The target was a putative plasmid maintenance system antidote protein of the XRE family from Thiocapsa, or possibly one domain of it.

Target sequence: MPIRDIAPVHPGEHLSEFLNELGIDPERAAADLRIPARRLDAVLAGAQGISADMALRLGRYFGTTPAFWMSLQSKYDLEQASDALSDEMNRIARVG

Starting minibinder sequence: SEKKILKAKLKVLDYFYNHGYYPDLDFLEGLFPDKSERIKKILEEAIEEGYYDNEDIFEVMEELRKVAKEELKEMQ

In silico complex, binder last:
């Protein structure tokens, strides 16, 4: 995986961009998404990832697939792990 | 609004384009599942042609960015 000099972006930052562009504050978004405000706030702060349940809600709300949101989370998780483990990964031989 | 949602989607696309992260076509299709026929056609043609390497994805992303910007201007 190519490593760029830019830190991985948590999916919550992309979610925040959607809300900012739409002019929707988080309290209204949480109500529209039918989730507790604290749950949405945790995702926006980068303290919690996007679960499949959240991805389904966000896809419906913003007109994306749920898979789009899951892919943002997967990419973030892989980049975080890859940065931390690069030397160790070089020590694992391809099976066979 | 439709215009504001498209702007938000364009910002996601700009992030990936400008930072050298080229997602697969499924990701791009997931960002624009119910979009204009112009955007949908770009993605369908890329899928039919088997565009999967980074240079192909770069071209797809350039086309998507151009069309999205044109559509935003039309939504005045």
């Amino acid at each position: 995986m190519p490593i760029r000099d830019i830190a991985p972006v948590h999916p919550g930052e992309h979610l925040s961009e959607f809300l900012n562009e739409l002019g929707i504050d988080p309290e209204r978004a949480a109500a529209d998404l039918r989730i507790p405000a604290r749950r949405l706030d945790a995702v926006l702060a980068g303290a919690q990832g996007i679960s499949a349940d959240m991805a389904l809600r966000l896809g419906r709300y913003f007109g994306t697939t749920p898979a789009f949101w899951m892919s943002l989370q997967s990419k973030y998780d892989l980049e975080q792990a890859s940065d931390a483990l690069s030397d160790e990964m070089n020590r694992i031989a391809r099976v066979g | 609004s439709e215009k504001k949602i498209l702007k938000a989607k364009l910002k996601v696309l700009d992030y990936f384009y400008n930072h050298g992260y080229y997602p697969d076509l499924d990701f791009l299709e997931g960002l624009f599942p119910d979009k204009s026929e112009r955007i949908k056609k770009i993605l369908e043609e890329a899928i039919e042609e088997g565009y999967y390497d980074n240079e192909d994805i770069f071209e797809v992303m350039e086309e998507l960015r151009k069309v999205a910007k044109e559509e935003l201007k039309e939504m005045q």

All structures and effects on binding described here were predicted by computer rather than measured.

The first candidate carried the binder mutation D34->S and ranked better than the starting design. Neither side chain at this loop position made a lasting contact with the target, and neighboring binder P33 lost its contacts with target G63 and T65, so the contacts did not explain the gain. This candidate became the current lead.

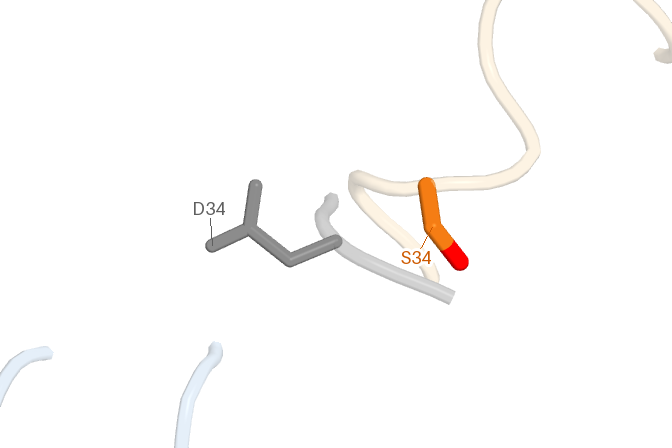
D34->S, with the old side chain in gray and the new in orange; target residues, blue in the close-ups, are too distant to appear here. In every panel, a dashed line is a polar contact in that particular model; the text goes by what most predictions agree on, which may be fewer bonds.

L31->V + P33->M + E55->W ranked far worse. In the current lead, binder L31 in helix 2 lay against target F68, loop residue P33 met target T64, and E55 in helix 4 only grazed target M1. The shorter valine may have fitted F68 poorly, but the candidate could not be placed reliably on the target, leaving its contacts unknown.

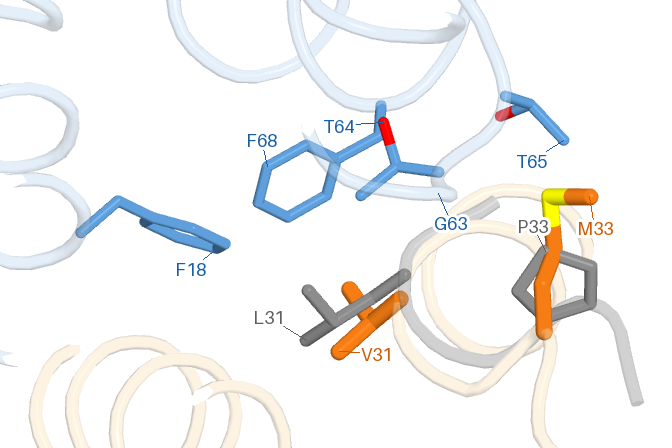
P33->M and L31->V, shown with target F18, G63, T64, T65 and F68.

With H19->R + Y21->E, the modelled interface deteriorated. Binder H19 in helix 1 had rested on target I6, whereas arginine hydrogen-bonded to that residue's backbone and formed a salt bridge with target E79. Binder Y21, in the following loop, had touched target R4, A7 and P8 and hydrogen-bonded to the backbone of I6 and A7. Glutamate lost these contacts and brought a negative charge near target E79, which may have outweighed the new bonds.

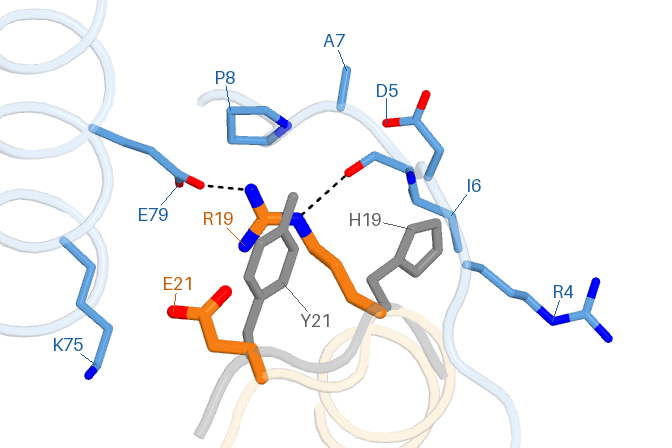
H19->R and Y21->E among target R4 to P8, K75 and E79.

Y15->H + Y21->E + N54->F was computed to be strongly unfavorable. Binder Y15 in helix 1 had lain against target V9 and H14 and hydrogen-bonded to the backbone of A7 and V9, while binder N54 in helix 4 had scarcely reached target M1. Replacing two interface tyrosines plausibly removed too much contact, though no dependable binding arrangement emerged to confirm this.

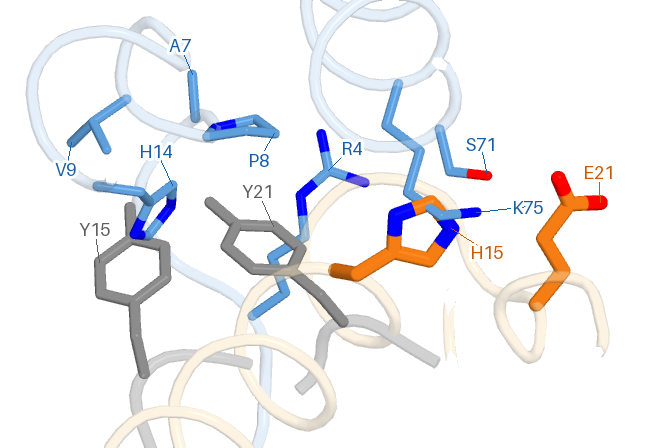
Y21->E and Y15->H overlaid on the earlier design's pose, near target R4, A7, P8, V9, H14, S71 and K75.

The candidate K9->R + G20->R + Y22->F ranked worse. Arginine at binder position 9 in helix 1 kept lysine's contact with target F18 and its hydrogen bond to the G63 backbone, adding another to the F62 backbone. Binder I5 also reached target F18 and F62. In the binder loop, however, position 20 lost a faint contact with target P2 and R4, and position 22 left target M1. Glycine permits backbone angles that arginine disfavors, so loop strain was one possible cause.

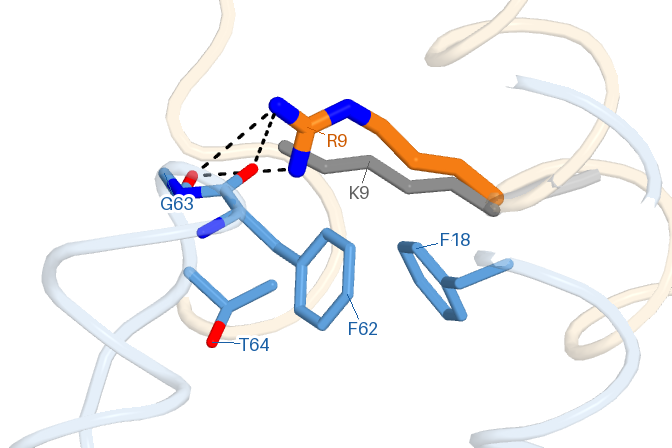
K9->R beside target F18, F62, G63 and T64.

Y15->G + H19->L + E29->K made the modelled interface deteriorate sharply. Binder L19 still met target I6, and position 29 in helix 2 gave up only a marginal contact with target T65. Glycine at binder position 15, however, lost all of tyrosine's interactions with target A7, V9 and H14. Removing a large ring and introducing a poor helix former seemed the likeliest cause, although the mutation was not tested alone.

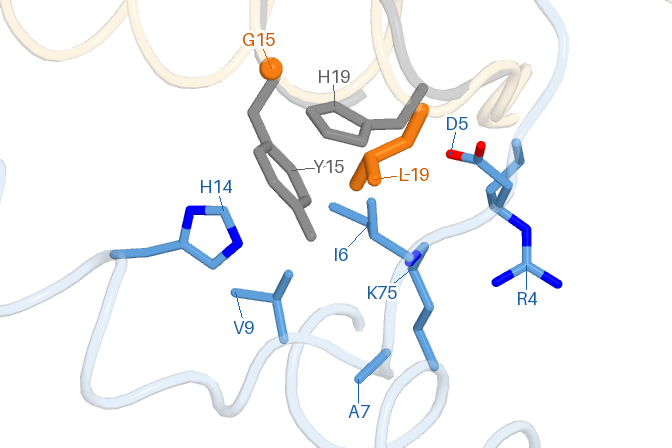
H19->L and Y15->G with target R4 to A7, V9, H14 and K75.

S1->E + Y17->D ranked far below the current lead. The binder's first residue brushed target L22 both before and after. Position 17 in helix 1 lost a slight contact with target P2, binder Y22 left target M1, and binder I5 gained target F62. These small shifts did not account for so large a decline.

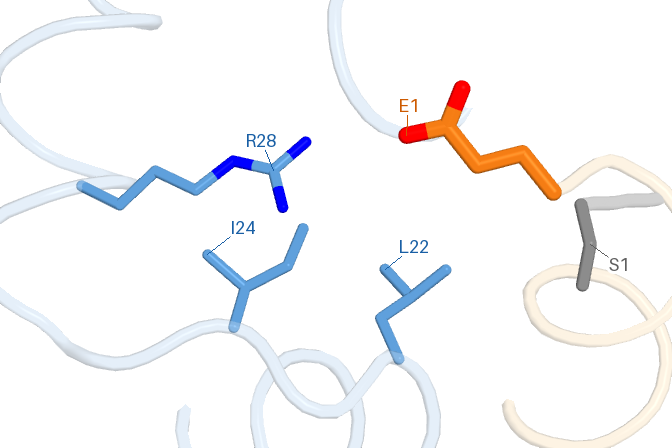
S1->E near target L22, I24 and R28.

D24->S + P33->A was computed to be favorable. Binder loop position 24 made no sustained target contact with either side chain, and alanine at 33 retained proline's contact with target T64. Elsewhere, binder Y15 gained a hydrogen bond to target K75, while binder Y22 lost target M1. Replacing the rigid proline may have let the binder settle differently, but the two effects could not be separated. Both mutations joined D34->S in the current lead.

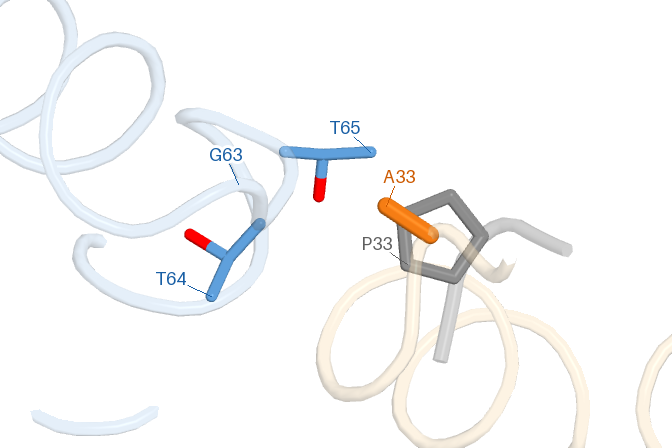
P33->A next to target G63, T64 and T65.

K7->H + Y21->E ranked far worse, and the binder adopted a different pose. Binder K7 in helix 1 had lain along target E21, an acidic partner suited to lysine, whereas histidine only skimmed target F62. Binder Y21, which in the current lead touched target R4 and K75, gave way to a glutamate with no persistent partner. Both original residues may have helped hold the binder's orientation.

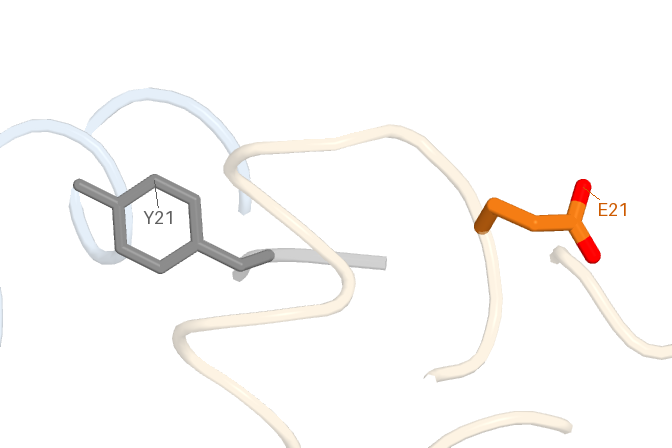
Y21->E, with the old binder overlaid on the new pose and no target residue near enough to draw.

The modelled interface improved with I5->L + Y15->F + K35->A. In binder helix 1, I5 had touched only target L22, but leucine also reached F18 and F62, a nonpolar patch well suited to it. Binder F15 kept tyrosine's contacts with target I6, V9 and H14 without the hydrogen bond to K75, suggesting that the ring mattered more than the hydroxyl. Binder loop position 35 stayed out of contact. New hydrogen bonds also linked binder K9 to the target F62 backbone and binder S34 to the G63 backbone. No single mutation could be credited, and all three entered the current lead.

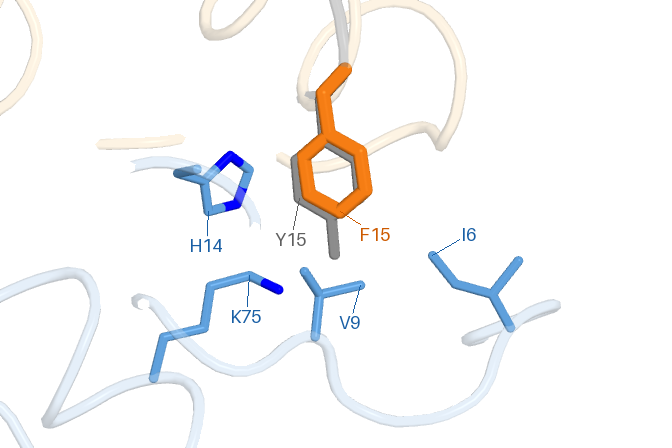
Y15->F with target I6, V9, H14 and K75.

L31->Q was computed to be highly unfavorable. Glutamine in binder helix 2 still touched target F68, as leucine had, so the mere presence of a contact was not enough. Its polar amide probably made a poor substitute for leucine's compact, branched hydrocarbon against the aromatic ring.

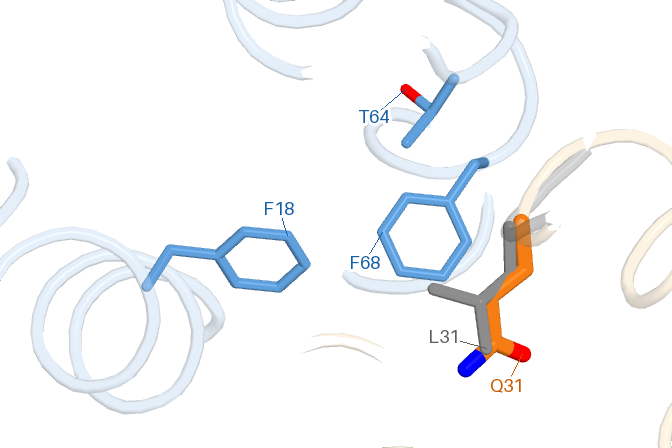
L31->Q facing target F18, T64 and F68.

H19->N + D53->S left the ranking essentially unchanged, and the current lead was kept. Asparagine at binder position 19 made only glancing contact with target I6, where histidine had rested more fully, and binder loop position 53 engaged the target in neither form. Close contact with I6 from position 19 thus appeared to contribute little.

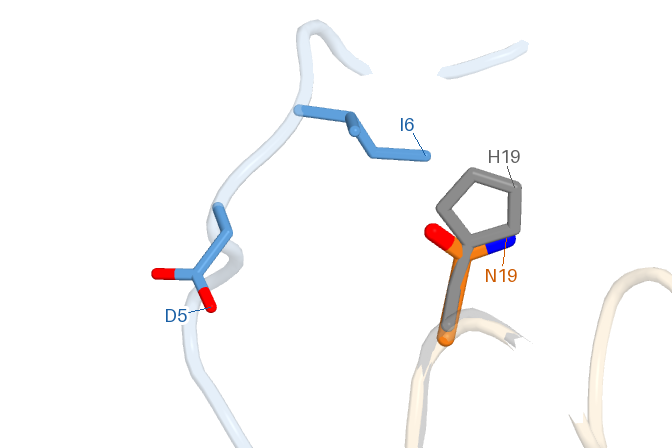
H19->N beside target D5 and I6.

For K9->L + H19->Q, the modelled interface deteriorated greatly. Binder Q19 preserved the contact with target I6. Leucine at binder position 9 still met target F18 but could not replace lysine's hydrogen bonds to the F62 and G63 backbone, and binder L5 also lost target F62. Lysine presumably did two jobs, laying its carbon chain on the ring and offering its amino group to the backbone.

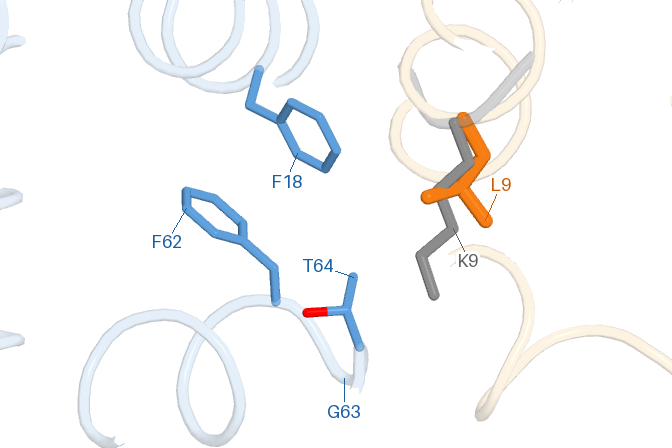
K9->L with target F18, F62, G63 and T64.

H19->Y + G30->H + A33->S ranked much worse despite several added contacts. Binder Y19 stayed on target I6. Histidine at 30 in helix 2 kept glycine's backbone hydrogen bond with target T65, added another bond to it, and pressed against T65, A67 and F68. Binder S33 traded contact with target T64 for a hydrogen bond to the G63 backbone, and binder Y21 bonded to target E79. However, the bond from binder K9 to the target F62 backbone disappeared, as did the backbone pairing of binder S34 with target G63. The larger residues may have disturbed a close fit along this target loop.

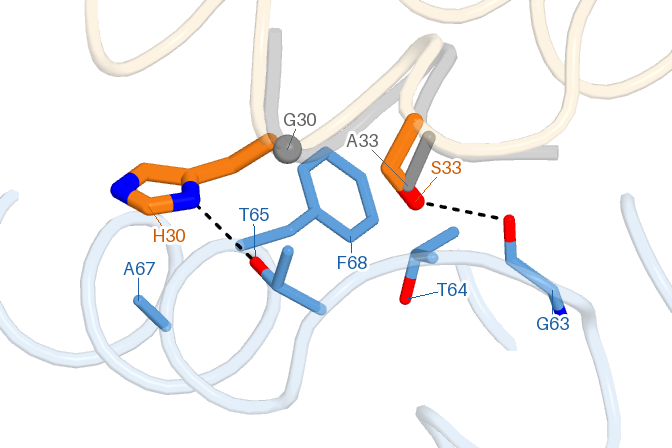
G30->H and A33->S along target G63, T64, T65, A67 and F68.

A8->Y + K11->Q + A33->S was computed to be very unfavorable and yielded no trustworthy placement on the target. In helix 1 of the current lead, binder A8 nestled against target F18 and E21, and binder K11 formed salt bridges with target E17 and E21, while A33 in the binder loop met target T64. Tyrosine may have been too bulky for alanine's place, and neutral glutamine could not form salt bridges, but neither explanation was isolated.

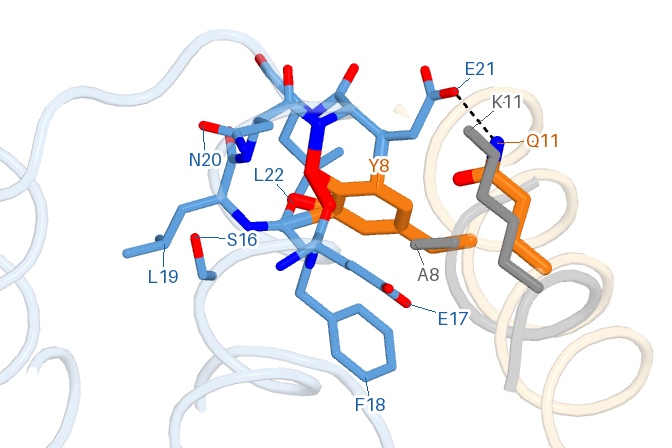
A8->Y and K11->Q beside target S16 to L22.

The candidate K4->R + F15->P + Y21->R ranked far worse. Arginine at binder position 4 kept target L22 and bonded to its backbone but left target E21. Proline at 15 lost the ring's contacts with target I6, V9 and H14. Binder R21 gained a salt bridge to target E79 but put positive charge near target K75, which tyrosine had touched. Binder F16 also lost target L72 and K75, and binder F27 lost target S71, consistent with proline distorting helix 1.

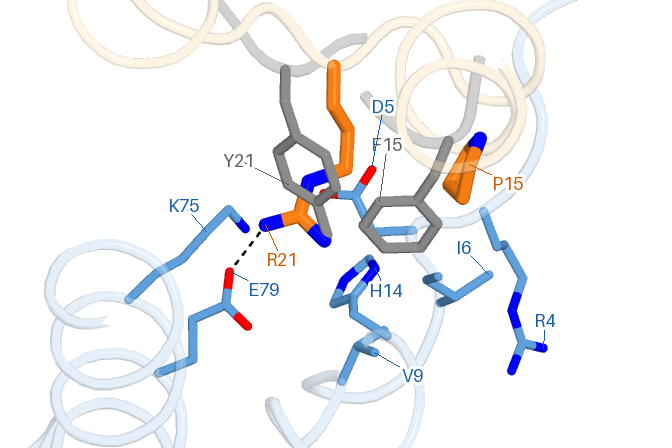
Y21->R and F15->P among target R4, D5, I6, V9, H14, K75 and E79.

L31->F caused the modelled interface to deteriorate severely. The new ring kept target F68 and also reached F18, but contacts along binder helix 1 shifted. Binder K11, V12 and F16 gained contacts with target E21, E17 and H14, respectively, while binder K7 left target E21 and K11 lost both salt bridges. The extra bulk probably nudged that helix aside. Together with the glutamine result, this suggested that the site needed leucine's size as well as its nonpolar character.

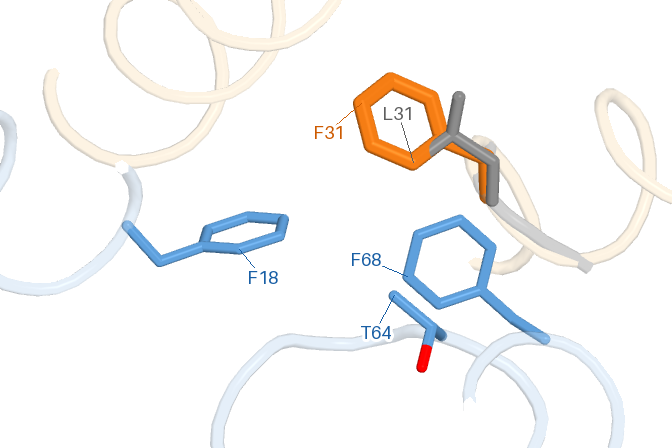
L31->F facing target F18, T64 and F68.

The best design overall carried I5->L + Y15->F + D24->S + P33->A + D34->S + K35->A. It ranked far better than the starting design, and its interface was predicted with confidence.

Final sequence: SEKKLLKAKLKVLDFFYNHGYYPSLDFLEGLFASASERIKKILEEAIEEGYYDNEDIFEVMEELRKVAKEELKEMQ

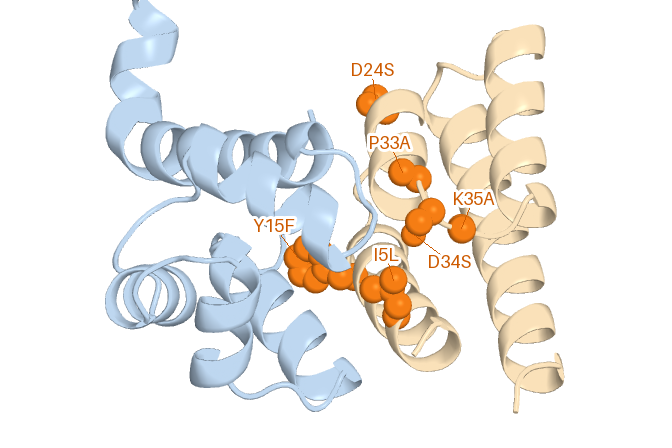
The whole final complex, with the target in pale blue, the binder in pale orange and side chains differing from the start as orange spheres.

The predictions favored a binder with a closely fitted nonpolar center. Binder L5, A8 and V12 covered target F18 and nearby nonpolar residues, F15 lay on target I6, V9 and H14, and F16 and F27 covered the target helix bearing F68, L72 and K75. Leucine at binder position 31 had the clearest support, since both a polar and a bulkier replacement were strongly unfavorable on their own.

Around this center, the favored designs kept binder K4, K7 and K11 beside target E21, with K11 also pairing with E17, and binder K9 donating hydrogen bonds to the target F62 and G63 backbone. Small residues at binder positions 30, 33 and 34 followed the target loop from G63 to T65, and tyrosine remained at binder position 21. The predictions argued against charge at 21, loss of the six-membered ring at 15, a purely nonpolar side chain at 9, and bulk at 8 or 30, although these lessons came from combined mutations. Added contacts often brought no predicted benefit when they came at the expense of existing hydrogen bonds and salt bridges.